Substitutions in a nanobody against a Fis family transcriptional regulator

The surface this nanobody covers is an exposed strand flanked by helices, where tryptophans and aliphatic side chains lie among polar groups. It belongs to the target, a Fis family transcriptional regulator from Alteromonadaceae.

Target sequence: MKKTVKKLDNNVVKALTLACETAKDWDIGFEWLTHSARYDHFPGSLMVTCVFNIDAEVSQAEQQGDDKRMRQLIQQQLLKAGIRLKDSRHHVRFDSEESCLREDNGNWQQRLTRLVG

Starting binder: DVQLVESGGGLVQPGGSLRLSCAASGFTSSIKTMGWFRQAPGKEREFIGAIFWFGFPPFYAVSEWGRFTISRDNSKNTLYLQMNSLRPEDTAVYYCAASETSRPGKPENYDYWGQGTLVTVSS

Computed backbone of the complex, before any changes:
């Protein structure tokens, strides 16, 4: 499992890096993304967290449809890497540094484990 | 005491590739994040990407650098930055950084910094 898991994770990272590059060009307040997955239940367990600086930027992205645009971009890049998602709505979430600071004292390890893991 | 030493910088032609290394010594269990930044002349330091130490496989925090890939070798406590399709605007000093927090995107969150390695992309 370790070699297969590493190869699969490398493919995810490559796809998400390309998606991140594209989404940063939209200048919508998107800062960075990360992913988590259980590779014994893949791709069903894959979760991508897209992080914005402040809550208002997340709300604005949702109001203007940039959330759907980002989900489609991520799904497309993953598909190019051989990873098929049935429904990107279950695999992409949006978050902010502001929310993490308020709710988890800026501790992304704690926040990601609690909300995704 | 944590020390970070970057290597692999230099002069490269546009379209070329470079692989930067960051050797960490004195690494402690308190380190949560390691990452790469760059600083072009007259600009602020810019986040490229980072690796979190939690989870298996490790989580990656990535920014707008699709031509760049971050990796690590745990047995050598070494962080890598693979840079492909280099452009003149990639000319900068590249820094390795380590943080005792899990907040990857801002320079002020990093407690330890390497001296930097200069990458020049020019014909």
């Amino acid at each position: 499992m370790k070699k297969t898991v590493k190869k699969l994770d490398n493919n995810v990272v490559k796809a998400l890096t390309l998606a991140c590059e594209t989404a940063k060009d939209w200048d919508i307040g998107f800062e960075w993304l990360t992913h988590s997955a259980r590779y014994d239940h893949f791709p069903g367990s894959l979760m991508v967290t897209c992080v914005f600086n402040i809550d208002a930027e997340v709300s604005q992205a949702e109001q203007q449809g940039d959330d759907k645009r980002m989900r489609q971009l991520i799904q497309q890049q993953l598909l190019k890497a051989g990873i098929r998602l049935k429904d990107s709505r279950h695999h992409v979430r949006f978050d902010s540094e502001e929310s993490c600071l308020r709710e988890d004292n800026g501790n992304w390890q704690q926040r990601l484990t609690r909300l995704v893991g | 005491d944590v020390q970070l030493v970057e290597s692999g910088g230099g002069l490269v032609q546009p379209g070329g590739s470079l692989r930067l290394s960051c050797a960490a010594s004195g690494f402690t269990s308190s380190i949560k994040t390691m990452g790469w930044f760059r600083q072009a002349p007259g600009k602020e330091r810019e986040f490229i990407g980072a690796i979190f130490w939690f989870g298996f496989p490790p989580f990656y925090a990535v920014s707008e650098w699709g031509r760049f890939t971050i990796s690590r070798d745990n047995s050598k406590n070494t962080l890598y930055l693979q840079m492909n399709s280099l452009r003149p605007e990639d000319t900068a000093v590249y820094y390795c950084a380590a943080s005792e927090t899990s907040r990857p995107g801002k320079p002020e969150n990093y407690d330890y910094w390497g001296q930097g390695t200069l990458v020049t992309v020019s014909s």

All structures and effects on binding here are computed, not measured in a laboratory. Numbering runs sequentially along each chain, not by an antibody scheme. Residues are the binder's unless marked as the target's.

1. Gain, loss or no change from K32Q with F59H? Prediction: Loss. In the starting design, K32 in CDR1 only grazes target Q109, while F59 in CDR2 rests against target S36 and L112. The more polar histidine may suit that leucine poorly, but the variant cannot be placed reliably, so its contacts are unknown.

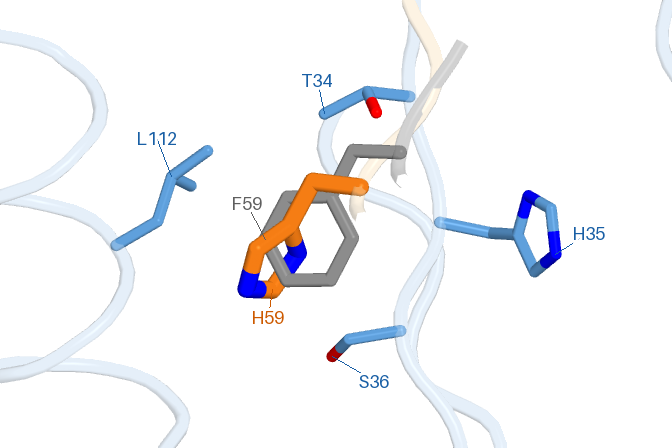
F59H near target T34, H35, S36 and L112, with the old side chain gray, the new one orange and target residues blue. Throughout, dashed lines are the polar contacts of just the one model drawn; the text counts only contacts that most of the models share.

2. By your best estimate, does S102Y with G105A strengthen, weaken or preserve binding? Prediction: Weakens it. In CDR3, S102 hydrogen-bonds to target N107 and the backbone of target W108 and Q109, while G105 has no lasting contact. No dependable pose emerges, and either added bulk or lost glycine flexibility could be responsible.

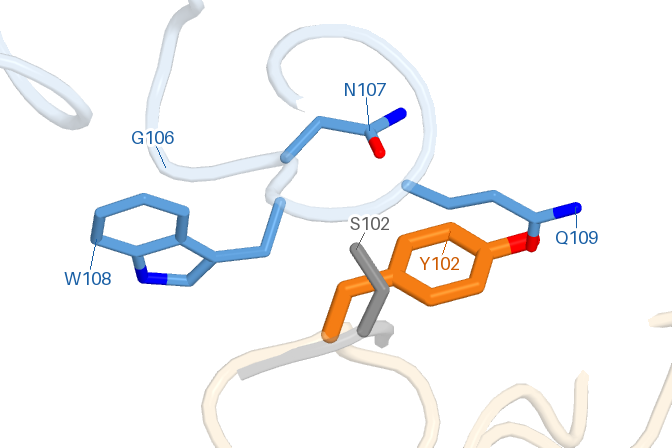
S102Y beside target G106, N107, W108 and Q109.

3. Would P57Y with R103H be a step backward for this binder? Prediction: Yes, binding worsens. P57 in CDR2 lies against target D9 and Y39, and R103 in CDR3 against target G106 and W108. Aromatic rings may fit these sites poorly, though the variant's placement is too uncertain to tell.

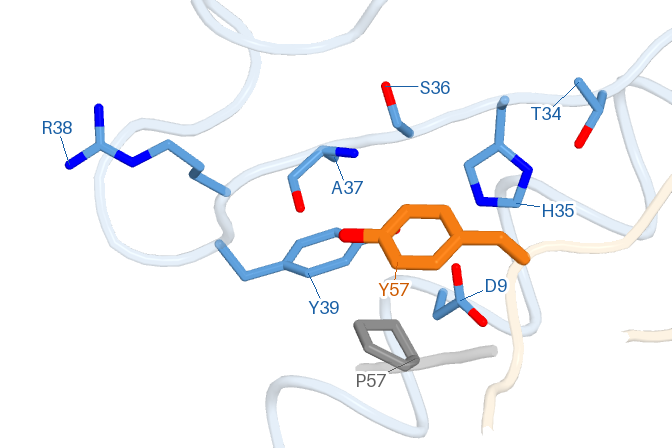
P57Y near target D9, S36 and Y39.

4. Gain, loss or no change from F52R with P57V? Prediction: Loss. F52 in CDR2 meets target W32, so arginine puts a charge into an aromatic contact, while valine removes proline's backbone constraint. Either could explain why the variant finds no clear pose.

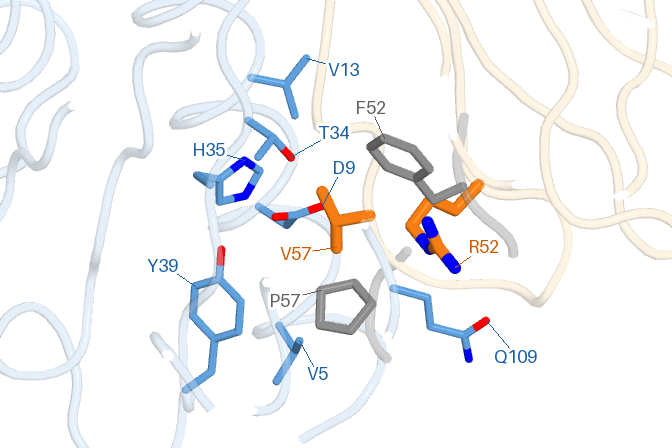
P57V and F52R with target D9, T34, Y39 and Q109.

5. Would you expect F59Y with S102N to strengthen, weaken or preserve binding? Prediction: Weakens it. Tyrosine adds a hydroxyl to the ring touching target L112, and asparagine may not reproduce serine's short hydrogen bonds to the target backbone. No trustworthy structure separates these possibilities.

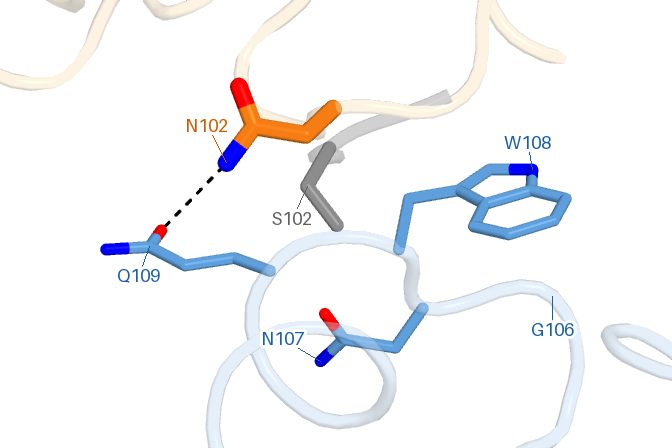
S102N beside target N107, W108 and Q109.

6. Would P57L with S102G set this binder back? Prediction: Yes, binding worsens. Leucine replaces the compact ring beside target Y39, and glycine removes serine's hydrogen-bonding hydroxyl. Both may loosen their loops, and the new contacts remain unresolved.

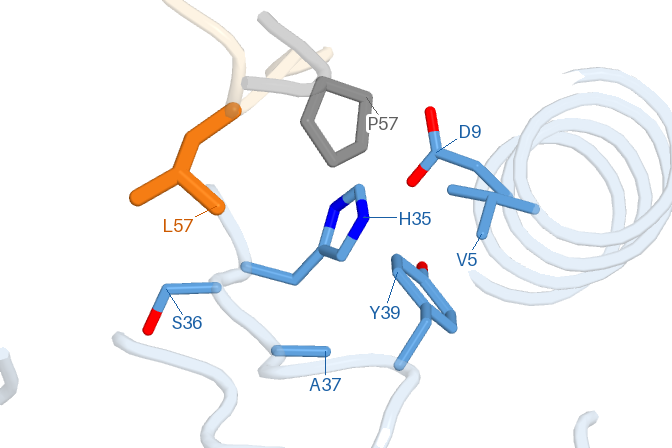
P57L near target D9, S36 and Y39.

7. Gain, loss or no change from K32S with F54L? Prediction: Loss. F54 in CDR2 covers target Q109 and L112. Leucine may fit there less well, or the lysine's charge may matter, but no reliable pose shows which. The starting design remains the best so far.

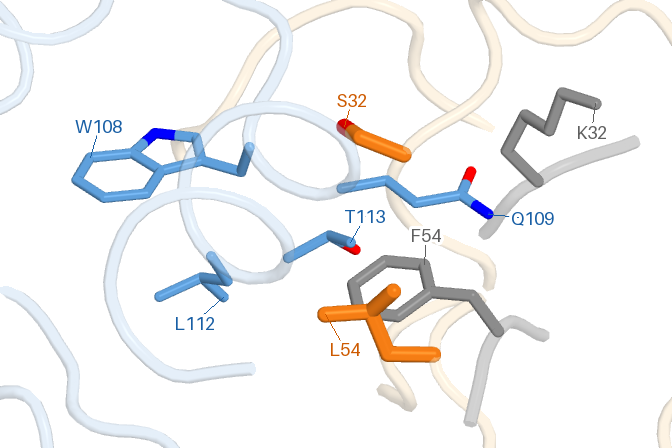
F54L and K32S near target W108, Q109 and L112.

8. By your estimate, does P57Q with P58R strengthen, weaken or preserve binding? Prediction: Strengthens it. Where P57 touched target D9 and Y39, Q57 hydrogen-bonds to target T34, S36 and the H35 backbone, and leans on target L112. Position 58, previously without a steady partner, gains a backbone hydrogen bond to target T34. Glutamine's amide plausibly suits this polar strand, and replacing prolines frees backbone NH groups, although neither substitution is tested alone. The binder also shifts: framework F47 and CDR2 F59 now meet target W32, which F52 leaves for target Q109. F59 loses target S36, and Y60 its backbone bond to target T34. Both substitutions are carried forward.

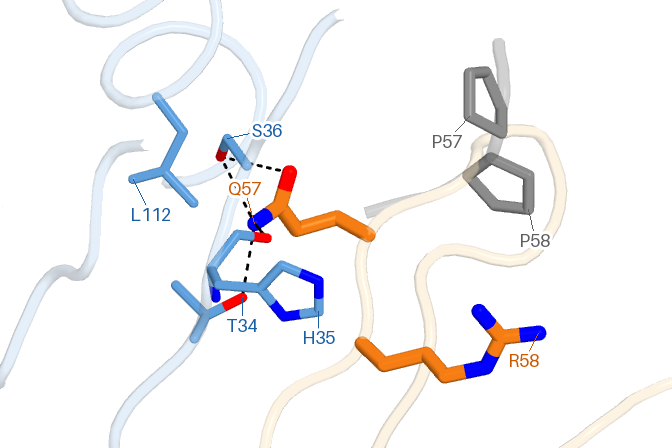
P57Q and P58R with target T34, H35, S36 and L112.

9. Would F52H with F59H be a step backward? Prediction: Yes, binding worsens greatly. In the best design so far, F52 lies against target W108 and Q109, and F59 against target W32, T34 and L112. The variant has no settled pose, perhaps because histidines are too small and polar for these largely hydrophobic patches.

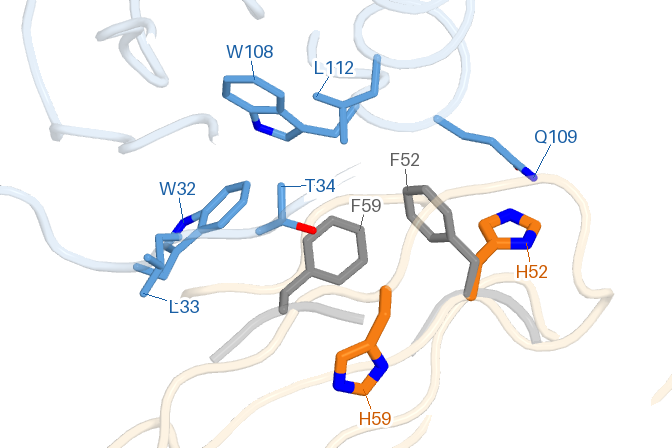
F59H and F52H near target W32, T34, W108 and L112.

10. Gain, loss or no change from F59L with S102T? Prediction: A large loss. Leucine gives up the aromatic face beside target W32. Threonine adds a branch where S102 shares a backbone-to-backbone hydrogen bond with target W108. With no credible pose, a mismatch of shape is only an inference.

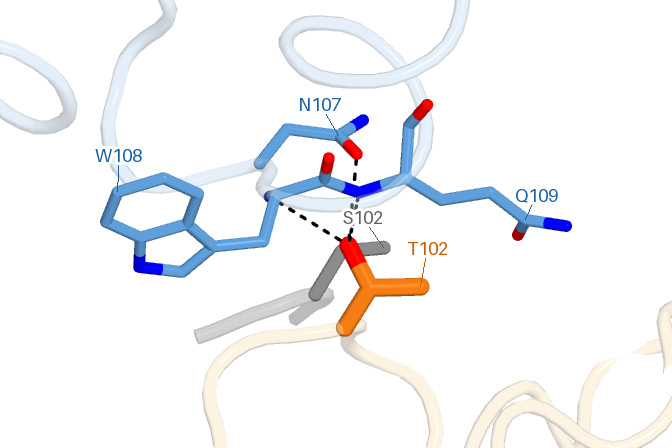
S102T beside target N107, W108 and Q109.

11. Would you expect F52Q with S102Q to strengthen, weaken or preserve binding? Prediction: Weakens it sharply. Flexible amides replace the ring against target W108 and the serine against target N107 and Q109, and the placement becomes uncertain. Every replacement of F52 so far loses, suggesting that its phenyl ring matters, though each has a companion substitution.

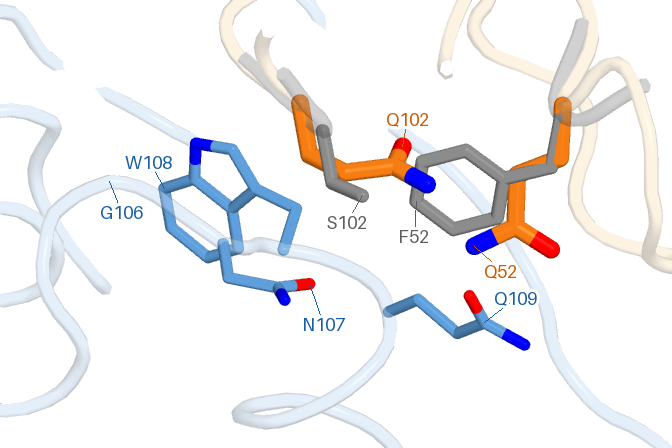
S102Q and F52Q near target N107, W108 and Q109.

12. Would R58L with G105A set the binder back? Prediction: Yes, binding is far worse. R58 makes a backbone hydrogen bond to target T34, which leucine could in principle keep, and G105 merely brushes target W32. These contacts do not explain the result, and the variant offers no reliable new ones.

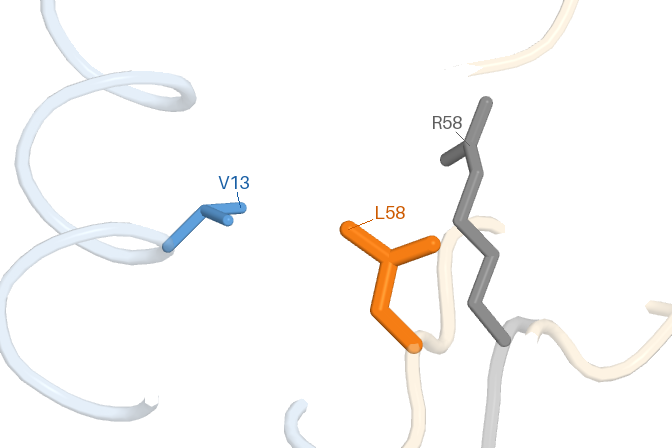
R58L near target V13.

13. Gain, loss or no change from Q57L with K106L? Prediction: A large loss. Leucine side chains cannot supply the hydrogen bonds from Q57 to the target strand, or from K106 in CDR3 to target N53. Losing either anchor may be why no clear pose remains.

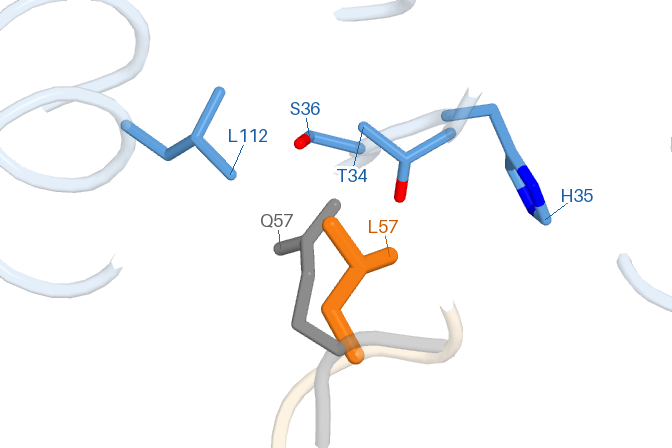
Q57L with target T34, H35, S36 and L112.

14. By your estimate, does F54D with S102Y strengthen, weaken or preserve binding? Prediction: Strengthens it greatly. Y102 keeps serine's packing against target N107 and Q109 and its backbone bond with target W108, and adds a hydrogen bond to target Q109. Position 54 only skims target Q109 before and after, so aspartate may suit a mostly exposed site. S102Y also appears in the losing variant 2, so the changed pose or the companion substitution probably matters. Both substitutions are carried forward.

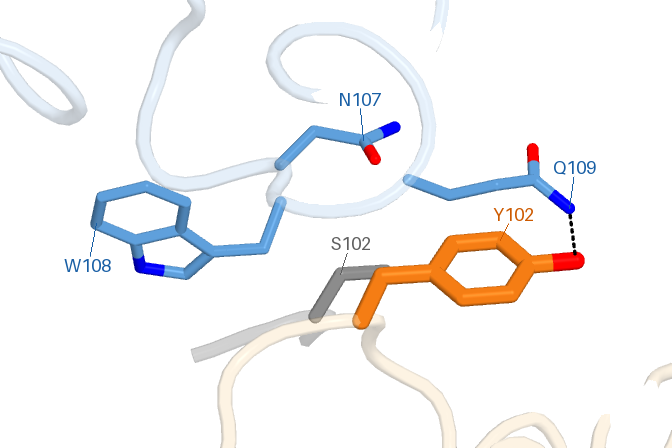
S102Y beside target N107, W108 and Q109.

15. Would R58H with P104T be a step backward? Prediction: Yes, binding worsens greatly. R58 now forms a salt bridge with target D9 and a hydrogen bond to target N10, while P104 in CDR3 nestles against target W32 and W108. Histidine lacks arginine's reach and dependable charge, and threonine lacks proline's nonpolar ring. Either may account for the unresolved pose.

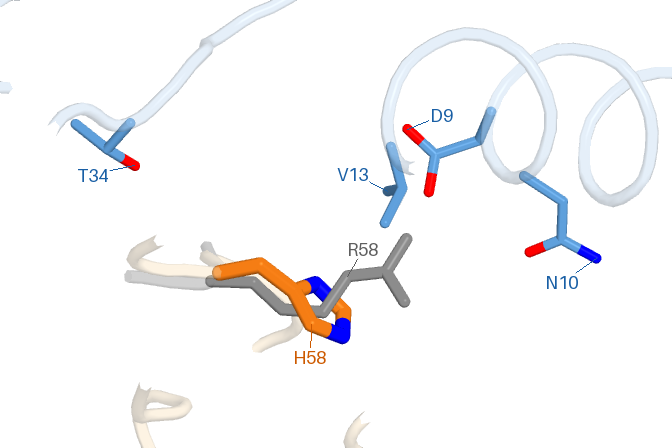
R58H near target D9, N10, V13 and T34.

16. Gain, loss or no change from F56G with K106R? Prediction: Essentially no change. Glycine gives up the contact of F56 in CDR2 with target M1, and Q57 slips off target L112, so both contacts seem dispensable. R106 keeps the hydrogen bond to target N53. Neither substitution is kept.

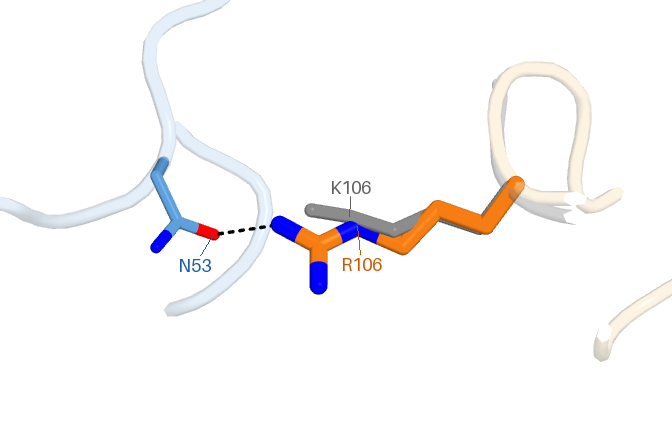
K106R beside target N53.

17. Would you expect F56H with R103Y to strengthen, weaken or preserve binding? Prediction: Weakens it sharply. R103 forms a salt bridge with target E97 and lies along target L101, and the variant cannot be positioned with confidence. Since variant 16 tolerates losing F56, the missing positive charge is the likelier cause, though it is not isolated.

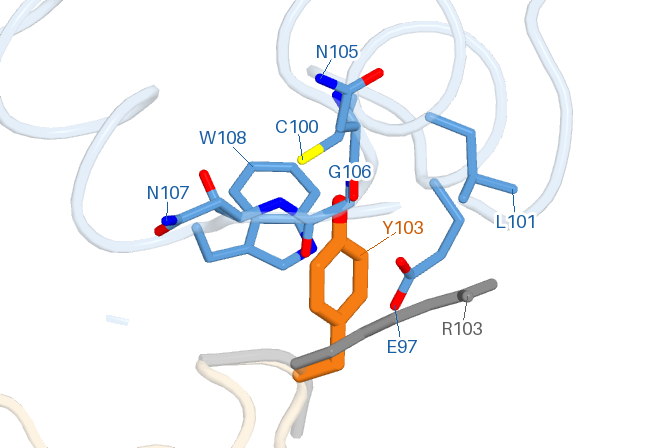
R103Y near target E97, L101 and W108.

18. Would G55N with K106R be a step backward? Prediction: No, more like standing still. N55 in CDR2 just reaches target Q109, where glycine had no steady contact. R106 keeps target N53 and adds a salt bridge with target E31, and R103 meets target G106. However, F56 leaves target M1 and Q57 leaves target L112. An exposed salt bridge may add little in competition with water. The variant is set aside.

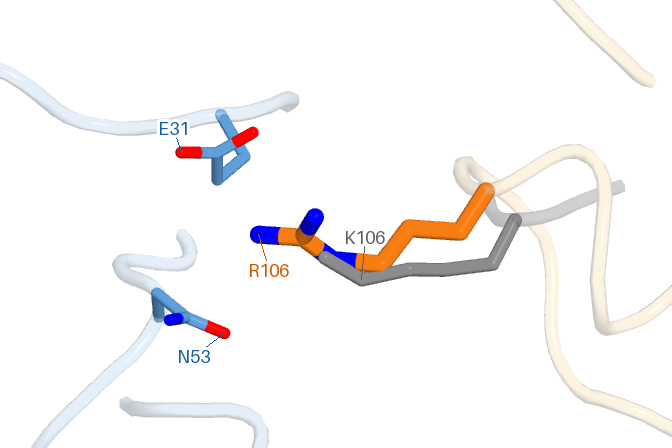
K106R with target E31 and N53.

19. Gain, loss or no change from K106R with P107A? Prediction: No appreciable change. Arginine hydrogen-bonds to target N53 as lysine does, and position 107 in CDR3 has no lasting contact either way. Framework V62 picks up target W32 without evident benefit. The best design so far stands.

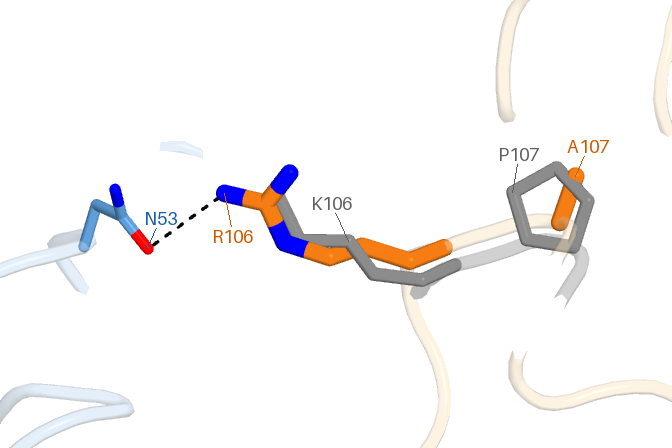
K106R and P107A with target N53.

The best design overall is variant 14, carrying F54D, P57Q, P58R and S102Y. It is predicted to bind far better than the start, with moderate confidence in its modelled interface.

Final binder: DVQLVESGGGLVQPGGSLRLSCAASGFTSSIKTMGWFRQAPGKEREFIGAIFWDGFQRFYAVSEWGRFTISRDNSKNTLYLQMNSLRPEDTAVYYCAASETYRPGKPENYDYWGQGTLVTVSS

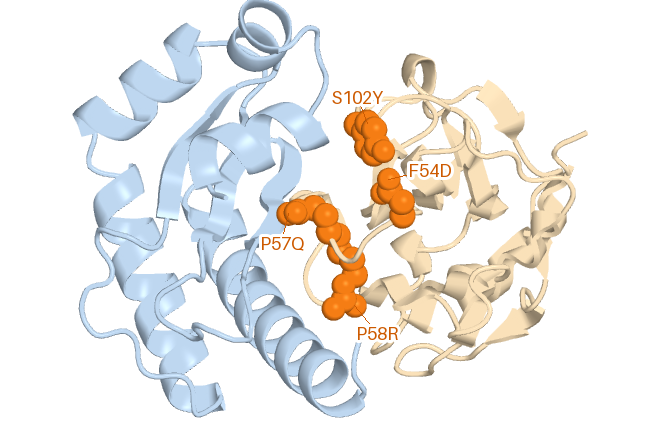
The final complex, with the target pale blue, the binder pale orange and side chains that differ from the start as orange spheres.

The predictions favor a binder that meets the target's strand with polar groups and its tryptophans with rings. In CDR2, that means glutamine at 57 for target T34, H35 and S36, arginine at 58 for target D9 and N10, and phenylalanines at 52 and 59 for target W108, W32 and L112. In CDR3, they favor tyrosine at 102 beside target Q109 (together with aspartate at 54 in CDR2), arginine at 103 for target E97, proline at 104 against both tryptophans, and lysine or arginine at 106 for target N53. Framework F47, Y60, V62 and W65 add hydrophobic packing, and Y60 and V62 pair with the strand's backbone, though none is varied.

Positions 55, 56 and 107 appear to offer little. The predictions argue against replacing the phenyl rings at 52 and 59, removing the positive charges at 58 and 103, putting leucine at the polar anchors, or enlarging G105. Because every substitution comes in a pair, each of these preferences remains an inference.